# A minibinder against an alphaproteobacterial response regulatory domain

The binder covers a patch on a response regulatory domain-containing protein from Alphaproteobacteria. The patch combines a helix, which exposes both hydrophobic and acidic side chains, with neighbouring loops rich in proline and aromatic residues.

Target sequence: MTSSESPDLSNEDAPKAGPTPIADPLIGARVLIVEDDPFIALALEETLLDFGMLIVGVGRSISQAKILAQNAIFDIAVLDVNLGHETIDSVADLVADRNLPFVFTTGHGRAGLPEAHRDRAIVEKPFYVEEILRTLREELIKVS

Starting binder, 66 residues: SFYDRIREIFRERLPDRMPEEDIEKALELLDEIEEELGDEVDEENYEEDFIEIIFALSEKFKELFQ

In silico complex, binder last:
């Protein structure tokens, strides 16, 4: 039962907006990182850990990344399209076949993405902290 | 200092990822970056400045192998 109203006309008659999201989807989310540059990989790990994610593995080659994409238990992957001389296609296919979300990091925009995955979320390199976090949050929310 | 914190992270986390020789090179490159950027870092934006420094260092490190 609400108390009686009085001169509070300015703050009562509009419907309240629905609740804002309460939980940060990053917290406790398990991430697979595929990045061959040890410095960029370290920066991703430090940043994502600071925001509450769990790092389940870091693949630094296509062969390592395929093993992790097939066998690791994760909620989302961050896949670098610029993995040396090798293409990321087979790793992206493995993650997609498991129905798990992923984002690409890229230095060449969407033109560098595997054709089968051209519409996936991207983060341009060099990236800002807020950009990678926002993109990961959006992808995790879509599948929750 | 801000760069001393990065040196601590490198010394703690890089031994599992690369040989000591490469860590020493990375620390030397960090010294070069510090000399180039010096007072332009903002401790209130540590994460963004950290990312910026890392991308610059990555580029310099790759140049060693060309």
């Amino acid at each position: 039962m609400t108390s009686s109203e009085s001169p509070d006309l300015s703050n009562e008659d509009a419907p309240k907006a629905g609740p804002t999201p309460i939980a940060d989807p990053l917290i406790g989310a398990r991430v697979l990182i595929v990045e061959d540059d040890p410095f960029i990989a370290l920066a991703l790990e430090e940043t994502l850990l600071d925001f509450g994610m769990l790092i389940v593995g870091v693949g630094r080659s296509i062969s390592q990344a395929k093993i992790l994409a097939q066998n690791a238990i994760f909620d989302i992957a961050v896949l670098d399209v610029n993995l040396g001389h090798e293409t990321i296609d087979s790793v992206a296919d493995l993650v997609a076949d498991r129905n798990l979300p992923f984002v690409f990091t890229t230095g060449h925009g969407r033109a560098g993405l595997p054709e089968a995955h051209r519409d996936r979320a991207i983060v341009e390199k060099p990236f800002y902290v807020e950009e990678i976090l926002r993109t990961l949050r959006e992808e995790l929310i879509k599948v929750s | 200092s801000f760069y001393d914190r990065i040196r601590e992270i490198f010394r703690e986390r890089l031994p599992d990822r690369m040989p000591e020789e490469d860590i020493e090179k990375a620390l030397e490159l960090l010294d070069e970056i510090e000399e180039e950027l010096g007072d332009e870092v903002d401790e209130e934006n540590y994460e963004e400045d950290f990312i910026e420094i890392i991308f610059a260092l990555s580029e310099k490190f790759k140049e060693l192998f060309q």

All structures and binding effects described here are computed, not measured.

The binder's first and third helices supply most of the contacts, gathering around target Phe39 and Leu42 and reaching the target's Lys125 to Val129 stretch. Each mutant is compared with the baseline, the best design so far. Replaced residues always belong to the binder, and the partners they touch belong to the target.

## Ala26 to Phe and Ser58 to Phe

Ala26, in the second helix, touches target Phe39, while Ser58, in the third, hydrogen-bonds to Asp37. With both replaced by phenylalanine, the binder is predicted to hold the target far less firmly. No reliable bound arrangement emerges, so new contacts cannot be assigned. The rings may simply be too bulky here.

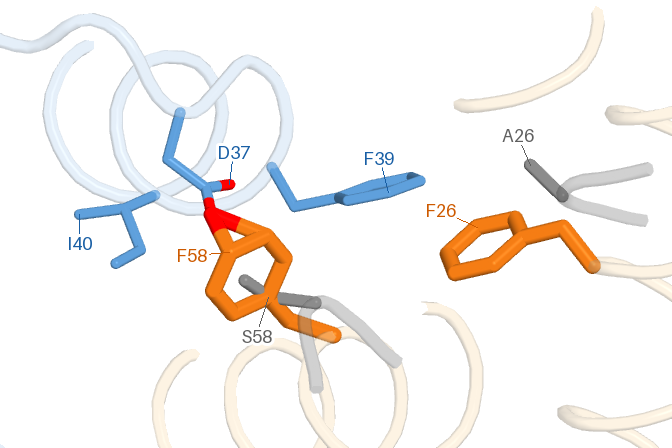
Ser58 to Phe and Ala26 to Phe near target Asp37, Phe39 and Ile40, with old side chains gray, new ones orange and target residues blue. The close-ups each come from a single predicted structure, whose polar contacts are dashed; only those that persist from model to model count as bonds in the text.

## Phe55 to Asn and Ser58 to Asn

Phe55, in the third helix, lies against target Ile40, Lys125, Pro126 and Phe127, and Ser58 bonds to Asp37. Replacing both with asparagine greatly weakens predicted binding. Asn58 keeps the hydrogen bond, but Asn55 reaches only Pro126. The likelier cause is the loss of the ring, whose broad nonpolar surface a small amide cannot match.

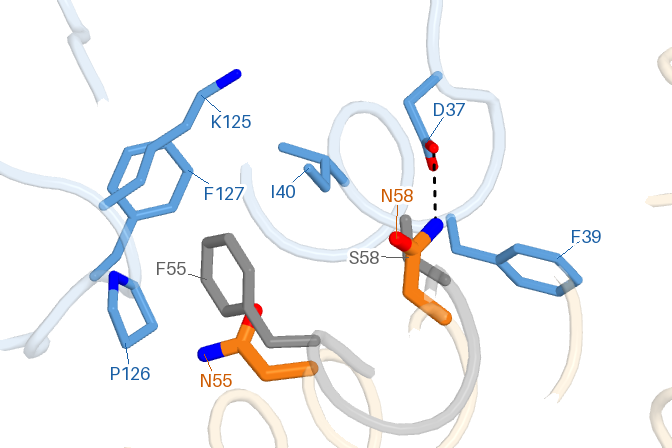
Phe55 to Asn and Ser58 to Asn beside target Asp37, Ile40 and Lys125 to Phe127.

## Arg17 to Tyr and Ile54 to Leu

Arg17, in the first helix, forms a salt bridge with target Glu45. Ile54, in the third, touches Phe39, Ile40 and Ala43. When these replacements are applied, contact with the target should strengthen, and the mutant becomes the baseline. Tyr17 rests against Pro38, Ala41 and Arg60, hydrogen-bonds to Glu45 and makes a backbone hydrogen bond with Arg60. Leu54 keeps Phe39 and Ala43. Tyrosine's combination of ring and hydroxyl plausibly helps, though leucine may contribute too.

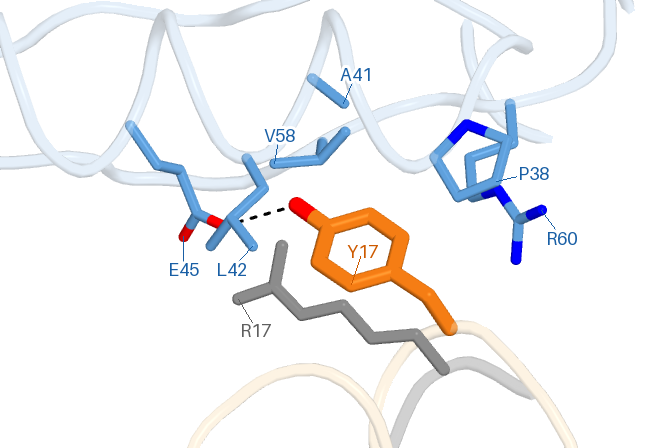
Arg17 to Tyr among target Pro38, Ala41, Glu45 and Arg60.

## Ile9 to His and Asp16 to Trp

In the first helix, Ile9 touches target Leu42 and Glu46, while Asp16 only grazes Arg60. With histidine and tryptophan here, the modelled binder holds less firmly. His9 hydrogen-bonds to Glu46 but leaves Leu42, and Trp16 gains no real contact. The polar bond may be poor compensation for lost hydrophobic contact.

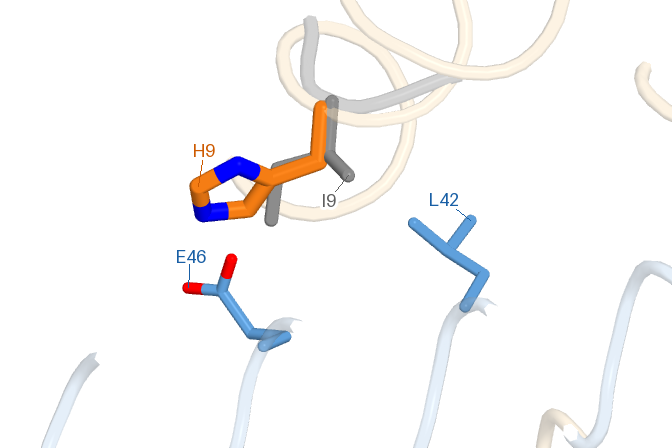
Ile9 to His beside target Leu42 and Glu46.

## Phe55 to Ala and Phe61 to Leu

Phe55 spans target Ile40 and the Lys125 to Phe127 loop, while Phe61, further along its helix, touches Phe39. These replacements sharply weaken predicted binding. Leu61 still meets Phe39, but Ala55 has no lasting partner, and binder Glu48 loses its hydrogen bond to the Val129 backbone. Removing the ring at 55 probably loosens this side of the interface.

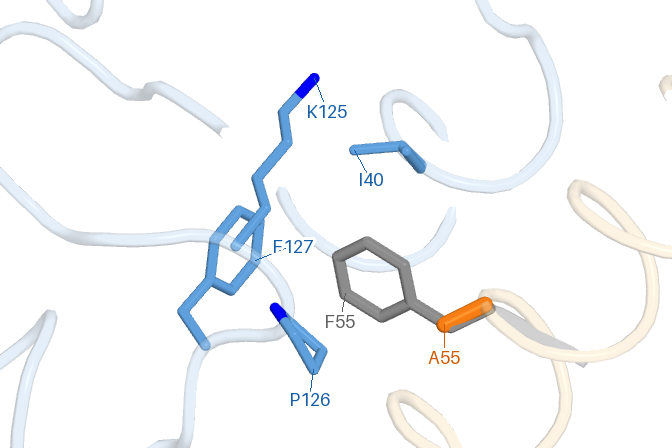
Phe55 to Ala facing target Ile40, Lys125, Pro126 and Phe127.

## Arg13 to Leu and Phe55 to Leu

Arg13, in the first helix, touches target Leu42 and forms salt bridges with Glu45 and Glu46. Phe55 links Ile40 with the loop. When both become leucine, contact should weaken greatly. Leu13 touches Leu42 and Glu46 without pairing charges, and Leu55 misses Lys125 and Phe127. Either loss could matter, and hydrophobicity alone may be insufficient at 55.

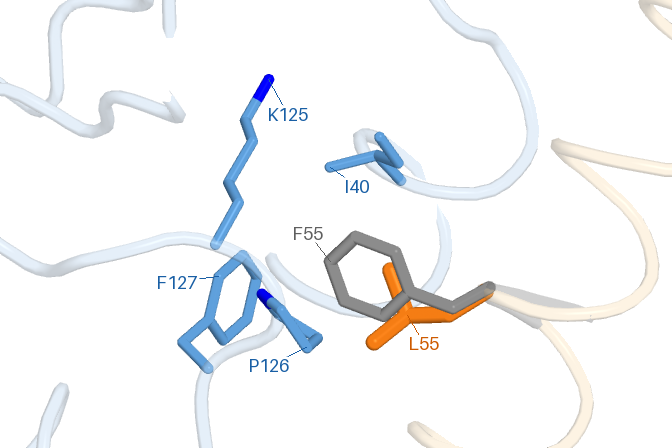
Phe55 to Leu facing target Ile40 and Lys125 to Phe127.

## Ile9 to Asp and Ile51 to Pro

Ile9 lies against target Leu42 and Glu46. Ile51, in the third helix, touches Thr47, Phe127 and Val129. With this pair of replacements, the predicted hold is much weaker. Asp9 brings a negative charge near Glu46, Pro51 retains only Val129, and binder Glu48 loses its bond to the Val129 backbone. Charge repulsion and proline's disruption of the helix are both plausible causes.

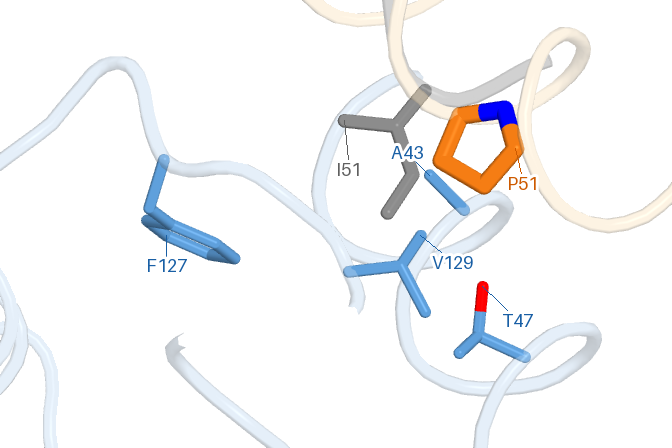
Ile51 to Pro near target Thr47, Phe127 and Val129.

## Glu28 to Ala and Glu47 to Ala

Glu28, in the second helix, has no persistent target contact. Glu47, in the third, touches target Phe51 and sits near the like-charged Asp50. Replacing both with alanine improves predicted binding, and both replacements enter the baseline. Ala47 touches Val129, while Ala28 remains without a partner. Reduced repulsion from an acidic surface could contribute, but this mutant cannot assign the gain to either position.

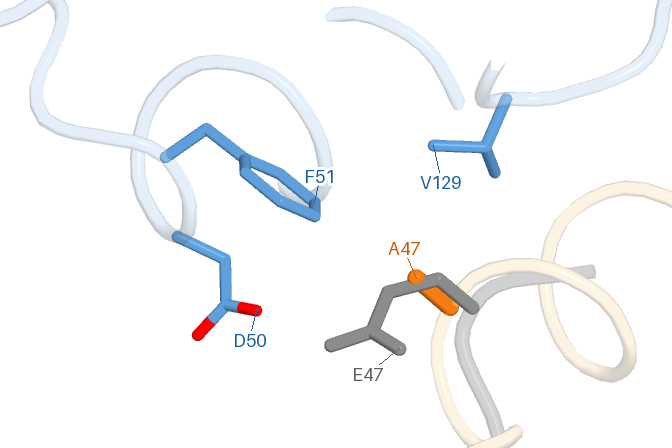
Glu47 to Ala near target Asp50, Phe51 and Val129.

## Leu57 to Ile and Glu59 to Asp

In the third helix, Leu57 touches target Phe39, and Glu59 has no regular partner. When these replacements are applied, contact should persist essentially unchanged, so the baseline stays. Ile57 still meets Phe39 and Asp59 remains free, as might be expected when each keeps its predecessor's chemistry.

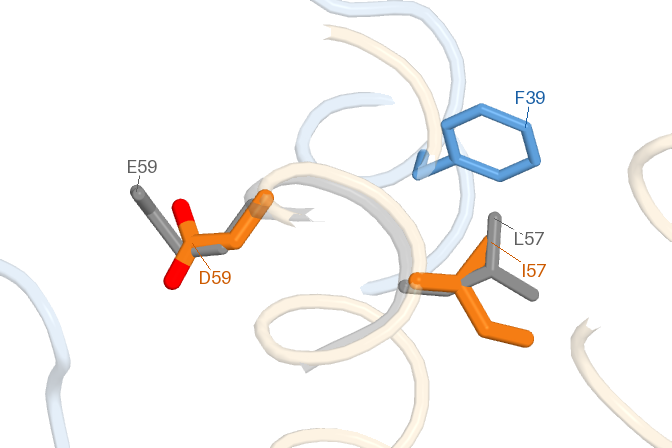
Leu57 to Ile and Glu59 to Asp, shown with target Phe39.

## Leu54 to Tyr and Phe55 to Tyr

Leu54 touches target Phe39 and Ala43, and Phe55 meets Ile40 and the loop. With tyrosine at both, the modelled binder holds far less firmly. Tyr54 adds Leu42, but Tyr55 loses Lys125, and binder Phe50 and Ile51 lose Ala43 and Thr47, respectively. Extra bulk and hydroxyl groups may unsettle this largely nonpolar region.

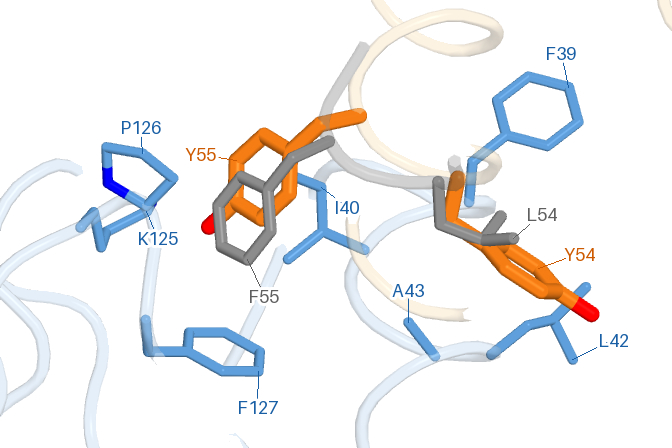
Leu54 to Tyr and Phe55 to Tyr near target Phe39, Leu42, Ala43 and Lys125 to Phe127.

## Asp16 to Met and Ile51 to Val

Asp16 makes a backbone hydrogen bond with target Arg60 in the current baseline, and Ile51 touches Thr47, Phe127 and Val129. These replacements have little effect on predicted binding and are not kept. Met16 only brushes Arg60, while Val51 gives up Thr47. Retaining hydrophobic contact with Phe127 and Val129 seems sufficient.

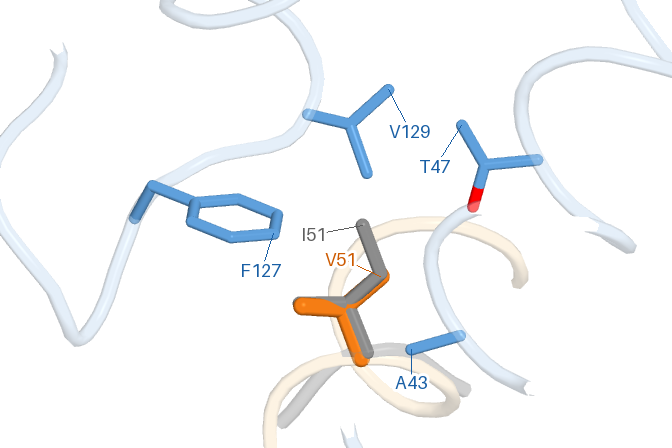
Ile51 to Val near target Thr47, Phe127 and Val129.

## Ala47 to Glu and Leu57 to Met

Ala47 touches target Val129, and Leu57 touches Phe39. When these replacements are applied, contact should remain about as strong, leaving the baseline in place. Met57 keeps Phe39, and Glu47 again sits near Asp50. Unless methionine offsets a penalty, that repulsion is mild, so the contacts do not fully explain the earlier gain from the alanines.

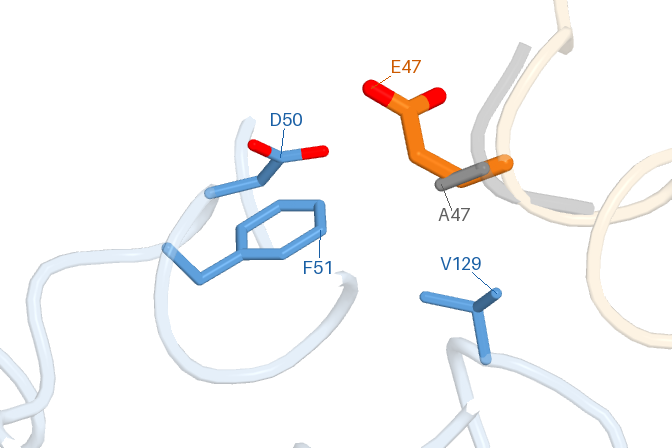
Ala47 to Glu near target Asp50, Phe51 and Val129.

## Leu14 to His and Ala47 to Tyr

Leu14, in the first helix, rests against target Phe39, and Ala47 against Val129. With histidine and tyrosine here, the predicted hold is far weaker. Tyr47 adds Thr47, Phe51 and a hydrogen bond to Asp50. However, His14 loses steady contact, and binder Arg13 and Tyr17 shed partners. Disturbance of the first helix may outweigh the additions.

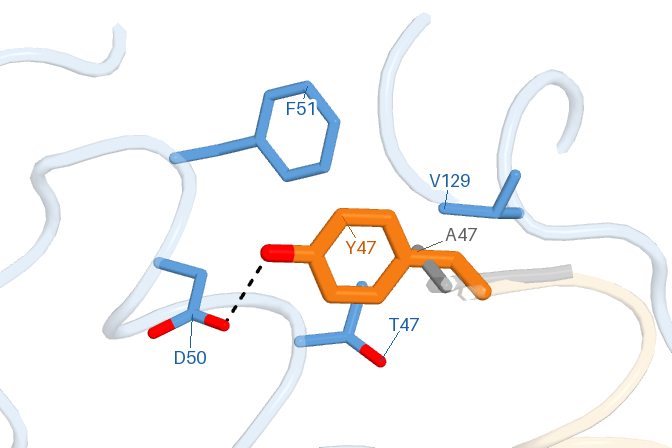
Ala47 to Tyr among target Thr47, Asp50, Phe51 and Val129.

## Leu14 to Ile and Ser58 to Leu

Leu14 and Ser58 both touch target Phe39, and Ser58 also bonds to Asp37. These replacements greatly weaken predicted binding. Ile14 shifts to Pro38. Leu58 presses against Asp37, Phe39 and Ile40 without hydrogen bonding, and binder Lys62 loses its salt bridge to Asp37. Depriving that carboxylate of polar partners is probably costly, though the shift at 14 may also matter.

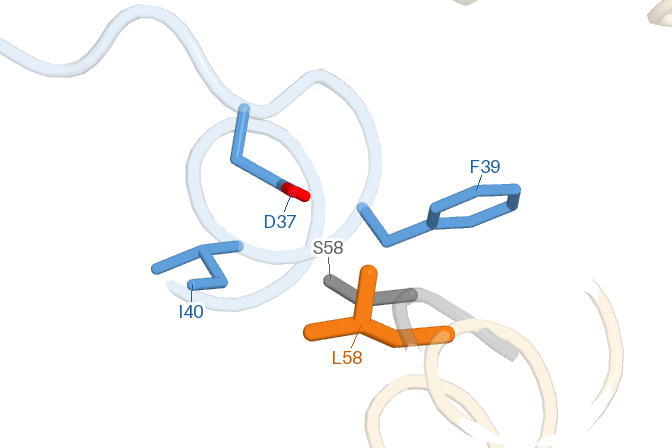
Ser58 to Leu beside target Asp37, Phe39 and Ile40.

## Phe50 to Tyr and Leu54 to Thr

In the third helix, Phe50 touches target Ala43 and Glu46, while Leu54 touches Phe39 and Ala43. When these replacements are applied, contact should weaken. Both keep their partners and Thr54 adds Ile40, but binder Ala47, Ile51 and Ser58 each lose a contact. Added polarity over the hydrophobic patch is a possible cause.

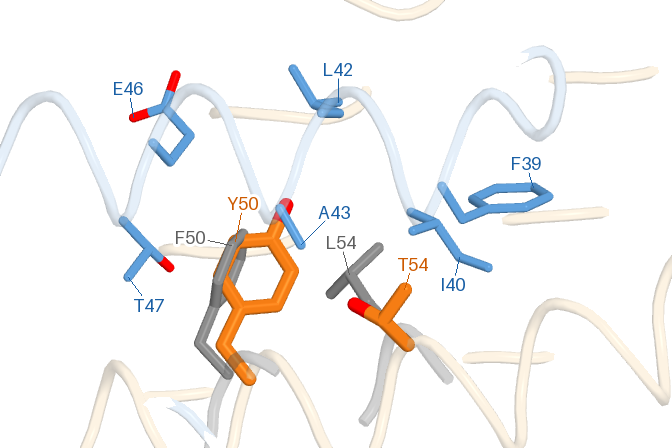
Phe50 to Tyr and Leu54 to Thr near target Phe39, Ile40, Ala43 and Glu46.

## Phe10 to Val and Arg13 to Tyr

Phe10, in the first helix, touches target Phe39 and Leu42. Arg13 meets Leu42 and pairs with Glu45 and Glu46. With valine and tyrosine here, the modelled binder holds about as firmly, and the baseline stands. Val10 scarcely reaches Leu42, but Tyr13 covers Pro38 and Leu42 and hydrogen-bonds to Glu45, which binder Tyr17 releases. The new ring may compensate for the lost one.

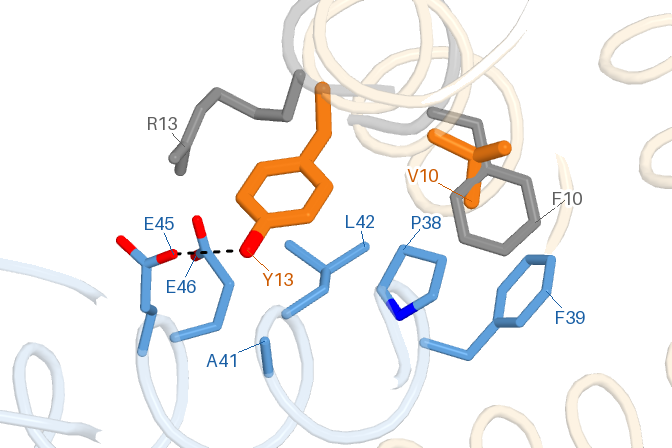
Arg13 to Tyr and Phe10 to Val near target Pro38, Phe39, Leu42 and Glu45.

## Tyr17 to Phe and Ala26 to Tyr

Tyr17 touches target Pro38 and Ala41 and bonds with Glu45 and Arg60, while Ala26 touches Phe39. These replacements sharply weaken predicted binding. Phe17 still meets Pro38 and Arg60 but makes no hydrogen bonds. Tyr26 keeps Phe39, while binder Lys62 parts from Asp37. Both the missing hydroxyl at 17 and crowding at 26 could contribute.

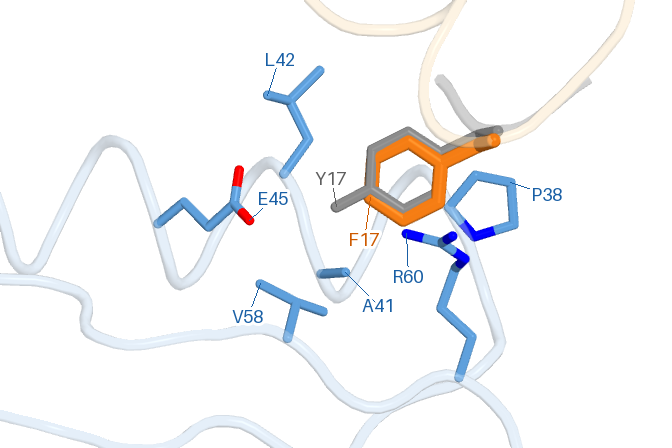
Tyr17 to Phe among target Pro38, Ala41, Glu45 and Arg60.

## Arg13 to Val and Phe55 to Tyr

Arg13 touches target Leu42 and pairs with Glu45 and Glu46, while Phe55 spans Ile40 and the loop. When these replacements are applied, contact should weaken. Val13 keeps only Leu42, and Tyr55 again misses Lys125. The lost salt bridges and the added hydroxyl are both candidate causes.

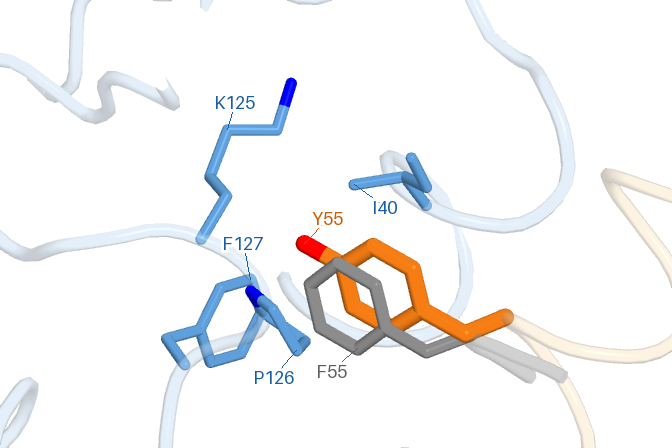
Phe55 to Tyr facing target Ile40 and Lys125 to Phe127.

## Tyr17 to Gln and Met18 to Trp

Tyr17 engages target Pro38, Ala41, Glu45 and Arg60. Met18, in the following loop, touches Pro38 and Phe39. With glutamine and tryptophan here, the predicted hold is much weaker. Gln17 only hydrogen-bonds to Arg60, and although Trp18 keeps methionine's partners, binder Leu14 loses Phe39. Losing the tyrosine ring or accommodating tryptophan's bulk could be responsible.

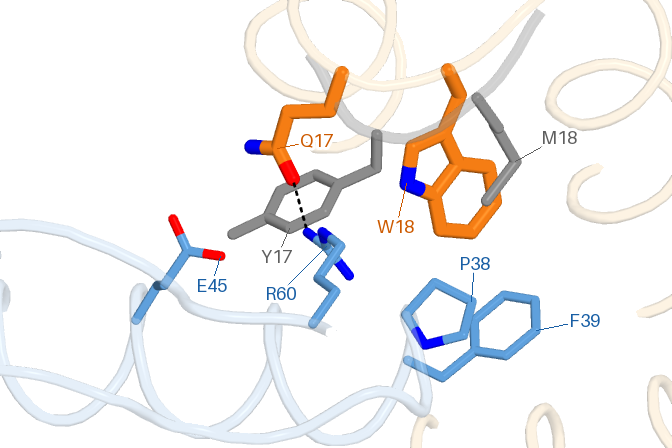
Tyr17 to Gln and Met18 to Trp near target Pro38, Phe39, Glu45 and Arg60, with the old binder laid onto the new pose.

## The resulting design

The best design carries Arg17 to Tyr, Glu28 to Ala, Glu47 to Ala and Ile54 to Leu. It is predicted to bind better than the starting binder, and its interface is modelled with confidence.

Final sequence: SFYDRIREIFRERLPDYMPEEDIEKALALLDEIEEELGDEVDEENYAEDFIEILFALSEKFKELFQ

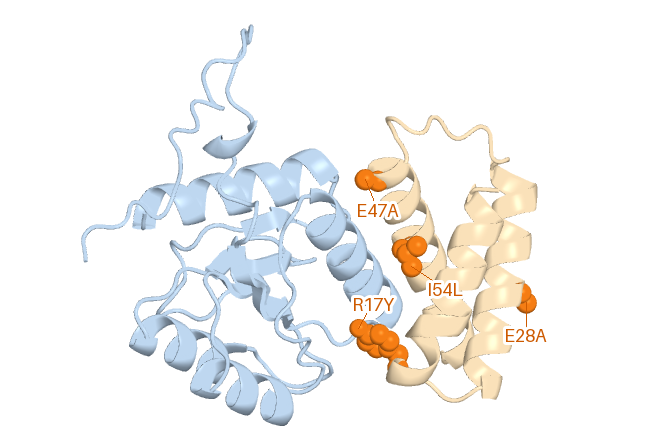
The final complex, with the target pale blue, the binder pale orange and side chains that differ from the start as orange spheres.

## What this target wants from a binder

Because replacements come in pairs, preferences at single positions remain inferences. The predictions favor a hydrophobic enclosure for target Phe39 and Leu42, supplied by binder Ile9, Phe10, Leu14, Met18, Leu54, Leu57 and Phe61, with a small residue at 26. Binder Phe55, against target Ile40 and Lys125 to Phe127, looks especially important, since every mutant replacing it fares worse. Isoleucine or valine at binder position 51 suits target Phe127 and Val129, and isoleucine or methionine appears acceptable at 57.

Around this core, the predictions favor polar partners for the target's acids: binder Ser58 and Lys62 for Asp37, and arginine or possibly tyrosine at 13 for Glu45. Binder Tyr17 combines ring contact with hydrogen bonds to target Glu45 and Arg60, while binder Glu48 bonds to the target backbone at Val129 and Glu130. Alanines at 28 and 47 are favored as a pair.

The predictions argue against bulk at binder positions 26 and 58, polar side chains at 9, 14 and 54, and proline at 51. New contacts at the edge appear to offer little when the established ones around target Phe39 and Asp37 are lost.